# Side-chain preferences of a minibinder against methylmalonyl-CoA epimerase

The target was a methylmalonyl-CoA epimerase from unclassified Caldilineaceae, possibly a single domain of the protein. Its binding site combined β-strands with neighbouring helices and loops, and offered hydrophobic and histidine side chains alongside charged ones. The binder was an 85-residue, two-helix design. Nothing here was measured: every structure and every effect on binding is a prediction.

Target sequence: MAEASVFKTVSGLGALHHVGLAASDRSAVVSLYRDLLGYELSHVDDVPSQKLEALVFSKGAERVEVLIPRSEDSVVGRFLAKRGPGMHHLCYAVADLDAAIAELVECGVQLTDTQPAQGLFGPVVFIHPKTAHGVMIELLQPD

Starting binder sequence: SEELEEELEELEEEREEIKEILKEIKKLIAETRRKLKEAGDDSEEKRSLQYGMMILLFFKWYFEYLLEEIEEEMEEVEEELEEEQ

The two are predicted to dock like this:
């Protein structure tokens, strides 16, 4: 593979948009983030095709996205069985995703796929975890 | 050593578990792709399927990365066992 290249800051890179977690105990998650840490539960999305619920906790510009499986045999349930509850990605906002992708590719940064997927907040790509030392880093153009 | 042989067996078991998870994720991706073709153009169902697809792709890439890490660790243990022999 290519040698490590000298990186340049991605044009139009914004702040951390959210941290992504997985957990199995919905009531404990709500008690922690809303009641103890003072977040607002700002979004709840049911994703029946993947047998999960997505909770978004917001506090100012801070967001925590928690995926809660409805079934142990779901993909998120299998993640929890293998790795336990915890953080699985960081997400940064970008002003122009297509431009960011082009810059990253030109700099030799490996993406998991250059074709964006549609996430909860808009189109996204991911920096390959091999580059990010085991962390999935999401780049999001917010809707 | 017995410790290294046990470690290798555990890694082999974990590798097979992850391969099975990936097989199921790929099946779910194919199923989700079919449902997206059938969904109405402007529907909450379509948006939910798109988000679900992103989740599947995310975990496919995550587990593919874990599989690669396990295979590298297995190679290291195998080298240590050969040095002991």
């Amino acid at each position: 593979m290519a040698e490590a290249s000298v990186f340049k800051t991605v044009s139009g890179l914004g702040a951390l948009h959210h941290v992504g977690l997985a957990a199995s105990d919905r009531s404990a998650v709500v008690s922690l983030y809303r009641d103890l840490l003072g977040y607002e539960l700002s979004h709840v999305d049911d994703v029946p095709s993947q047998k999960l619920e997505a909770l978004v906790f917001s506090k100012g510009a801070e967001r925590v996205e928690v995926l809660i499986p409805r079934s142990e045999d779901s993909v998120v349930g299998r993640f929890l069985a293998k790795r336990g509850p915890g953080m699985h990605h960081l997400c940064y906002a970008v002003a122009d995703l297509d431009a960011a992708i082009a810059e990253l590719v030109e700099c030799g940064v490996q993406l998991t796929d250059t074709q964006p997927a549609q996430g909860l907040f808009g189109p996204v790509v991911f920096i390959h975890p091999k580059t990010a030392h085991g962390v999935m880093i999401e780049l999001l153009q917010p809707d | 050593s017995e410790e290294l042989e046990e470690e290798l067996e555990e890694l082999e078991e974990e590798r097979e578990e992850i391969k099975e998870i990936l097989k199921e994720i790929k099946k779910l991706i194919a199923e989700t792709r079919r449902k997206l073709k059938e969904a109405g153009d402007d529907s909450e169902e379509k948006r939910s399927l798109q988000y679900g697809m992103m989740i599947l792709l995310f975990f496919k890439w995550y587990f593919e990365y874990l599989l690669e890490e396990i295979e590298e660790e297995m190679e290291e243990v195998e080298e240590e066992l050969e040095e002991e022999q």

Each trial was made from the best design so far and compared with it. All mutations were in the binder.

## The second helix and the charged rim

Trial 1 combined Y51L, L66P and E68S. Y51 had rested on target V47, A54, G119 and L120 and hydrogen-bonded to E65, while L66 lay against target R83 and E68 grazed K130. Predicted binding was greatly reduced. L51 reached target D45, V47 and L120 but had no hydroxyl for E65, and the other two positions lost contact. Proline probably also distorted the helix, so the tyrosine's loss may not have been the whole cause.

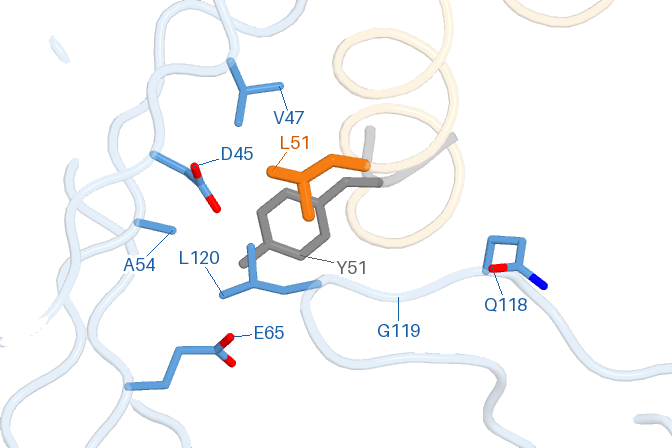
Y51L near target V47, A54, E65 and L120, with the old side chain gray, the new one orange and target residues blue. These views use one predicted model apiece and draw its polar contacts as dashes; a bond that most other predictions lack is treated as absent in the text.

Trial 2 reversed two charges with E24R and E68K. E24 had formed a salt bridge with target R78, and E68 lay at the edge of K130. The calculation disfavored the pair. R24 found a salt bridge with target D73 but sat near K51 and R78, while K68 approached target K130. Repulsion between positive charges was a plausible cause.

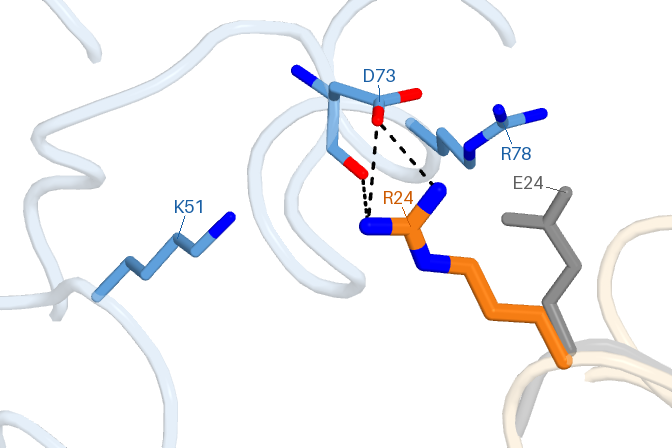
E24R with target K51, D73 and R78.

Trial 3 introduced F58M, W61G and Y65W. F58 had contacted target H88, H89, F126 and M136; W61 covered T112, D113, F126 and M136; and Y65 met P129, K130 and G134. Predicted binding was essentially unchanged, and the set was not kept. M58 retained the same partners, G61 made little contact, and W65 added target H128. Either the tryptophan at 61 was dispensable or the other mutations compensated.

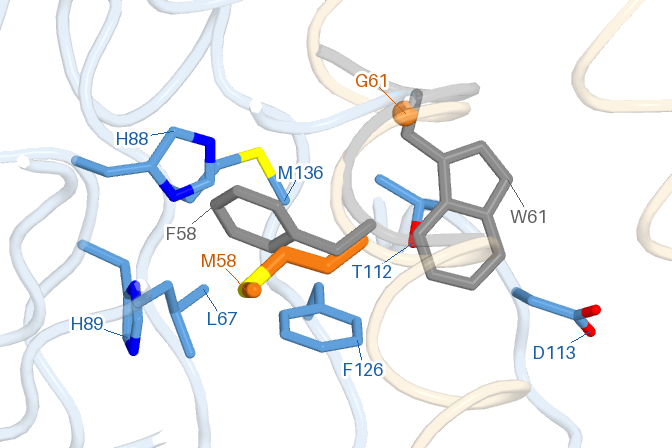
F58M and W61G with target H88, H89, T112, D113, F126 and M136.

Trial 4 paired G52L, at a residue that only brushed target V47, S49 and Q50, with W61T, at the tryptophan covering target T112 and its neighbours. The pair was predicted to destabilize the complex. L52 pressed against target V47 and Q50, and T61 touched T112, P129 and M136. Since glycine at 61 had been accommodated, crowding at 52 was a reasonable, unproven suspect.

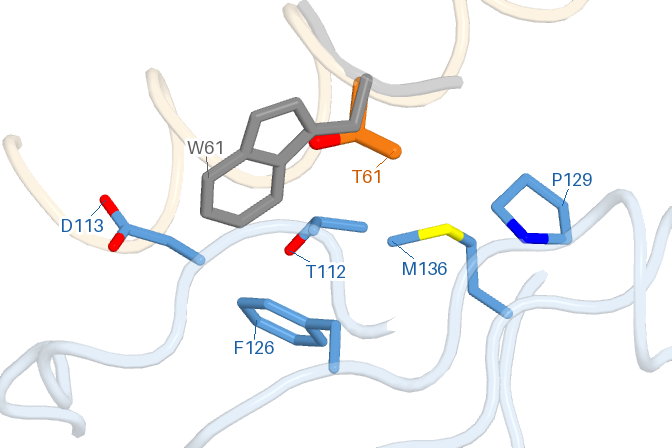
W61T with target T112, D113, F126, P129 and M136.

## Contacts around target Q50, F79 and the strands

Trial 5 made L56S and Y62W. L56 had leaned on target Q50 and V75, while Y62 lay against target F79 and R83 and hydrogen-bonded to the latter. Predicted binding was improved, and this became the best design so far. S56 and the backbone of binder G52 both hydrogen-bonded to target Q50, and W62 still covered F79 and R83. Binder I55 also reached target L67, and F59 reached H88. A polar partner for the glutamine, a broader ring, or both may have seated the helix better.

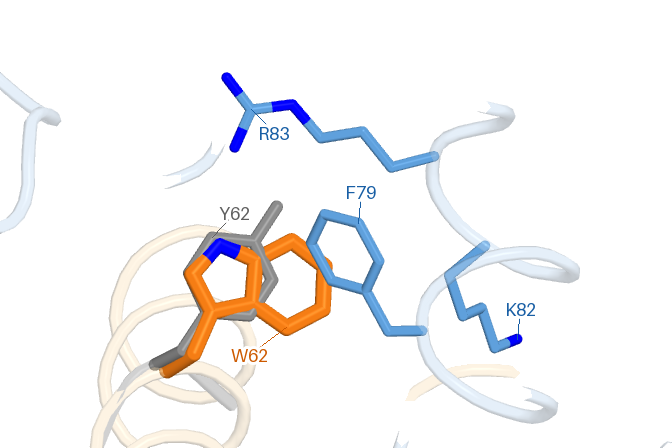
Y62W with target F79, K82 and R83.

Trial 6 combined K27R, at a position with no lasting target contact, and M54A, at a methionine lying across target A117, Q118, G119, V124 and F126. These were predicted to be tolerated, without gain, and were not retained. R27 stayed clear of the target and A54 only skimmed A117 to G119, suggesting that the methionine's extensive contact contributed little.

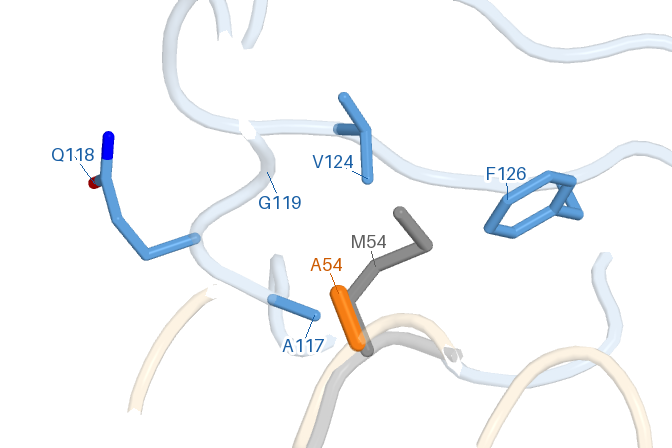
M54A with target A117, Q118, G119, V124 and F126.

Trial 7 joined I18T and S48I to M54A. I18 had only brushed target K82, and S48 target D46, V47 and P48, while M54 occupied the patch around target Q118. The calculation favored this design, and all three mutations were carried forward. I48 settled on target D45 and V47, whereas T18 and A54 made only glancing contact. Binder R47 gained a salt bridge with target D45, though binder E44 also neared that aspartate, and binder K35 hydrogen-bonded to target S49. The larger hydrophobic side chain at 48 was the likeliest contributor, but it was never tested alone.

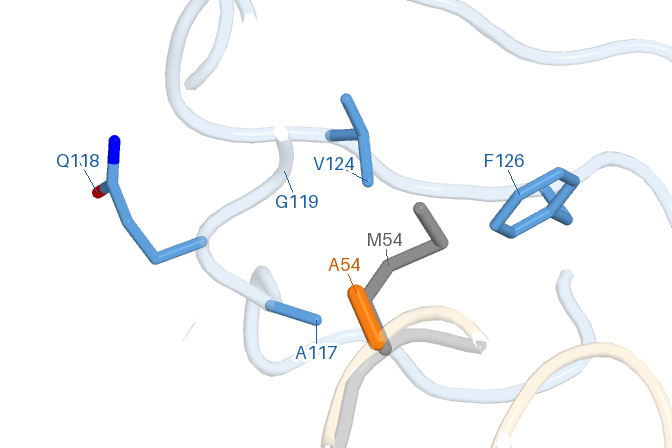
M54A beside target A117, Q118, G119, V124 and F126.

## The hydrophobic centre and its flanks

Trial 8 comprised I55L, F58M and Y65W. I55 had touched target L52 and L67, F58 the patch of H88, H89, F126 and M136, and Y65 target P129, K130 and G134. The calculation found no appreciable difference, so the best design so far stood. Each replacement kept its partners, as might be expected of conservative exchanges.

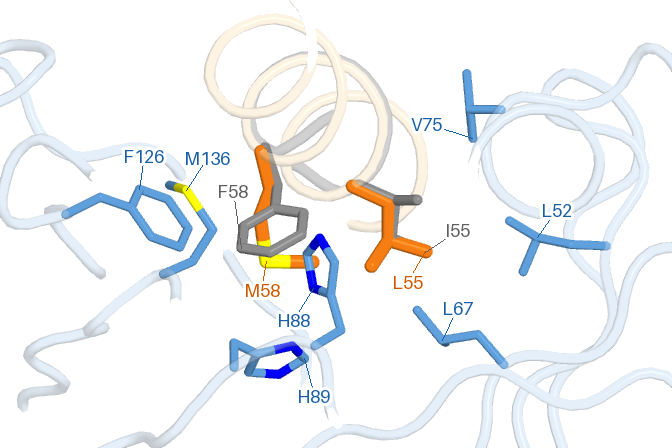
F58M and I55L with target L52, L67, H88, H89, F126 and M136.

Trial 9 made I25A, F58I and E69I. I25 had rested on target V75, F58 on the histidine patch, and E69 formed a salt bridge with target R83. By the model, this variant was far less likely to bind. A25 still met V75, but I58 kept only F126 and I69 left the target. Isoleucine, branching close to the backbone, perhaps could not reach as methionine had, although the lost salt bridge and smaller residue at 25 may also have mattered.

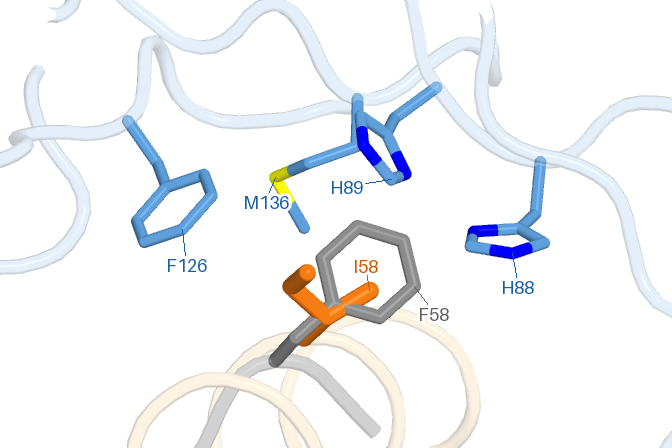
F58I with target H88, H89, F126 and M136.

In trial 10 the mutations were E14D, Y51S and Y65L. E14 had grazed target K82, Y51 spanned target V47 to L120 and bonded to E65, and Y65 covered target P129, K130 and G134. Together they were predicted to be damaging. D14 gained a salt bridge with K82, but S51 retained only L120 and L65 only P129. Removing two aromatic rings probably cost more than the ion pair returned.

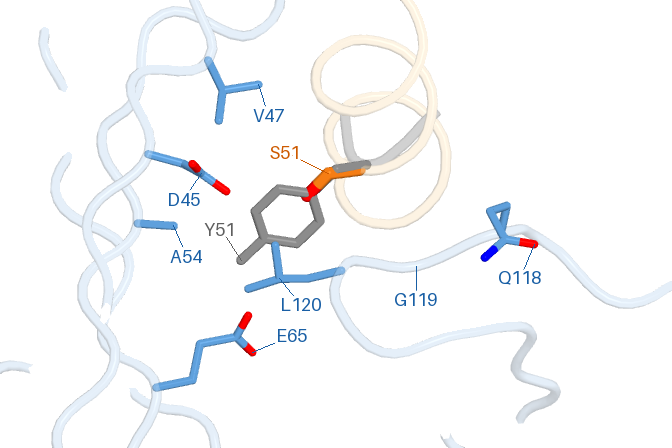
Y51S with target V47, A54, E65, G119 and L120.

Trial 11 paired E14P, at the fringe of target K82, with R47E, at the arginine bridged to target D45. Predicted binding was reduced. P14 still brushed K82, whereas E47 had no stable target contact, and the bond from binder K35 to target S49 disappeared. An acid was probably unsuited to the neighbourhood of D45, though proline may also have disturbed the first helix.

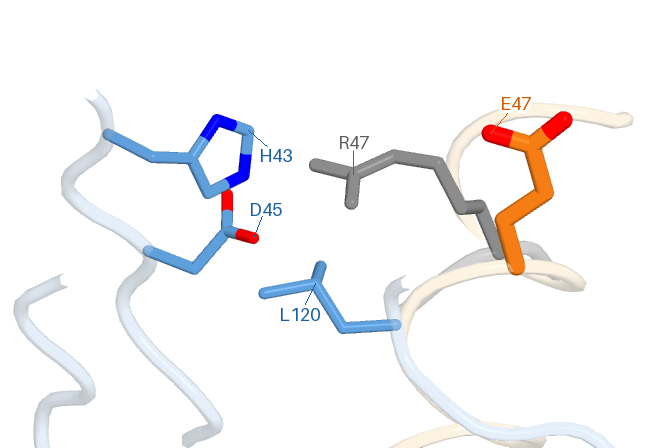
R47E with target H43, D45 and L120.

Trial 12 tested E24Y and F59M. E24 had paired with target R78, and F59 sat among target L67, V75, V76, F79 and H88. The variant was disfavored by the calculation. Y24 traded the salt bridge for contact with V75, M59 no longer reached L67, and the hydrogen bonds from binder T32 and K35 to target Q50 and S49 were lost. Either mutation could have been responsible, although the salt bridge had also lapsed in trial 3 without a net penalty.

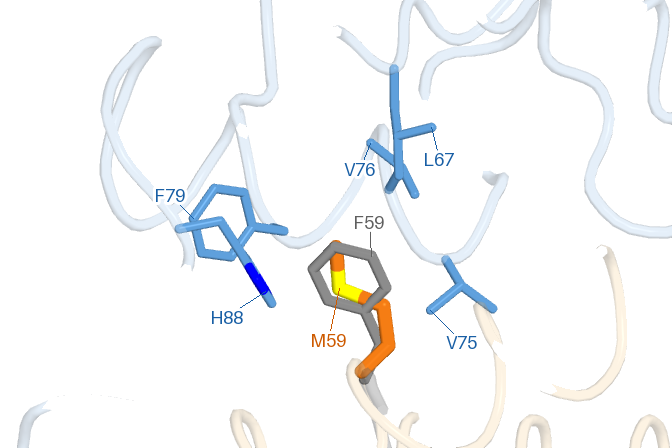
F59M with target L67, V75, V76, F79 and H88.

## The histidine patch and the site's periphery

Trial 13 combined F58M, at target H88, H89, F126 and M136, with L66Y, at a leucine now touching target K82. Predicted binding was about the same, and neither was adopted. Both replacements kept their partners, so the added ring at 66 apparently offered little.

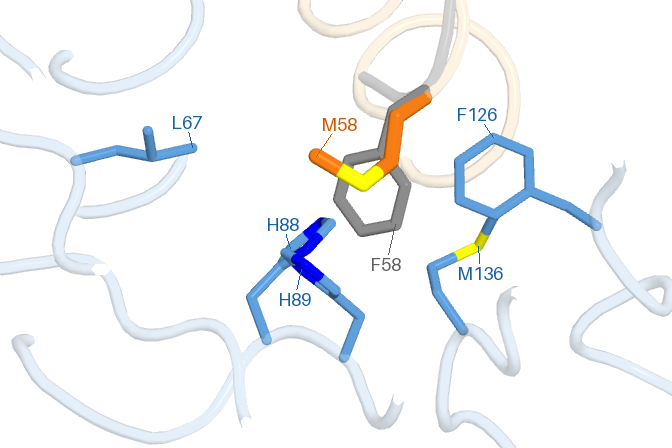
F58M with target H88, H89, F126 and M136.

Trial 14 made F58M, on that same patch, with G40E, at a loop residue without steady target contact. The pair was predicted to be tolerated but brought no advantage and was set aside. E40 remained off the interface, making this the clearest indication that methionine could replace phenylalanine at 58. Binder W62 gained contact with target M136 and a hydrogen bond to the G134 backbone.

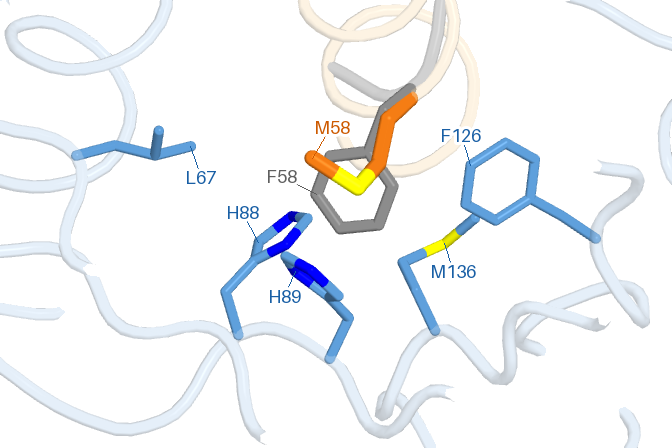
F58M near target L67, H88, H89, F126 and M136.

Trial 15 made F58M and Y65W, whose original rings lay on the histidine patch and on target P129, K130 and G134, respectively. Predicted binding was effectively unchanged, and the best design so far was kept. Both positions held their contacts, while binder W62 exchanged target K82 for H88, G134 and M136, apparently an even trade.

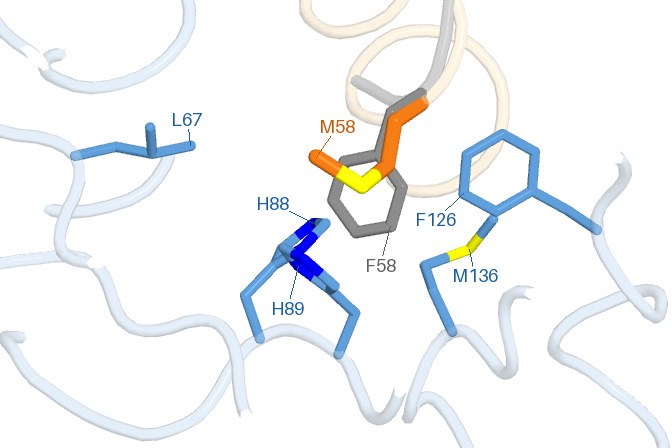
F58M against target H88, H89, F126 and M136.

Trial 16 changed the same two residues, facing the same target patches, through F58L and Y65W. The calculation neither favored nor disfavored them, and they were left behind. W65 lost target K130, but L58 kept H88, H89, F126 and M136. Leucine branches farther from the backbone than isoleucine, supporting the inference that shape mattered more than aromaticity here.

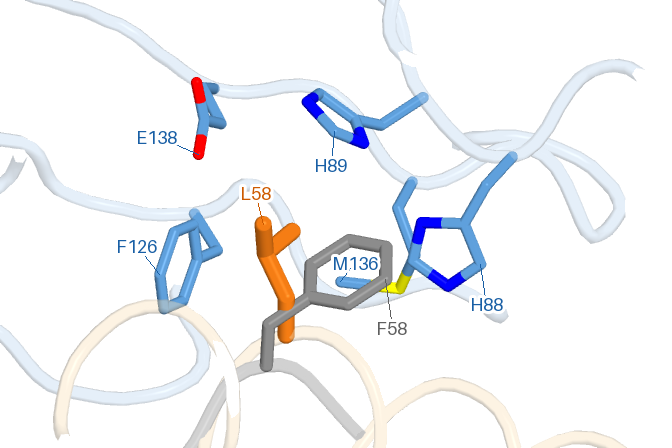
F58L with target H88, H89, F126, M136 and E138.

Trial 17 introduced L49E and Q50I. Binder L49 had skimmed target S49, and binder Q50 lay against target Q118. The mutations were predicted to destabilize the complex. E49 hydrogen-bonded to S49 and I50 kept Q118, so the local contacts did not explain the result. Elsewhere, binder T32 and K35 lost their bonds to target Q50 and S49, possibly reflecting a shift of the first helix.

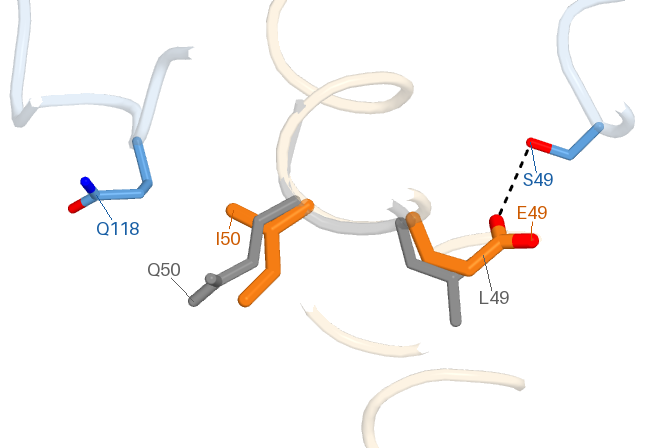
Q50I and L49E with target S49 and Q118.

## What the target asked of a binder

The best design overall came from trial 7 and carried I18T, S48I, M54A, L56S and Y62W. Its predicted binding was greatly improved over the start, and its interface was modelled with confidence.

Final binder sequence: SEELEEELEELEEEREETKEILKEIKKLIAETRRKLKEAGDDSEEKRILQYGMAISLFFKWWFEYLLEEIEEEMEEVEEELEEEQ

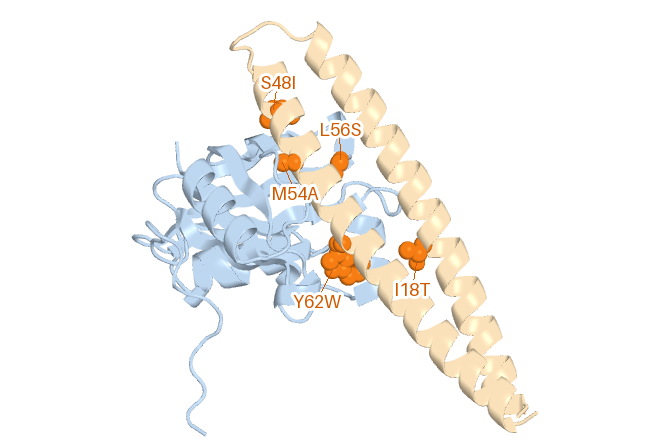
The whole final complex, with the target pale blue, the binder pale orange and side chains that differ from the start as orange spheres.

The predictions favored a largely hydrophobic face on the second helix, though mutations came in groups and individual roles remained inferences. Binder Y51 supplied a ring and a hydroxyl for target E65, and F59 filled the space beside target V75 and F79. Position 58 accepted phenylalanine, methionine or leucine against the histidine patch, 55 isoleucine or leucine, and 65 tyrosine or tryptophan. The favored designs brought in isoleucine at 48 beside target V47, a small polar serine at 56 for target Q50, and tryptophan at 62 over target F79. Bulk at 54 appeared unnecessary, and perhaps at 61 too.

Around this face, the predictions favored complementary charges: binder R47 opposite target D45, and glutamates at 24 and 69 opposite target R78 and R83. Features to avoid, all seen in disfavored variants, were like charges facing these target residues, proline within the helices, smaller residues at 51, a bulky residue at 52, isoleucine at 58, and the pairing of L49E with Q50I.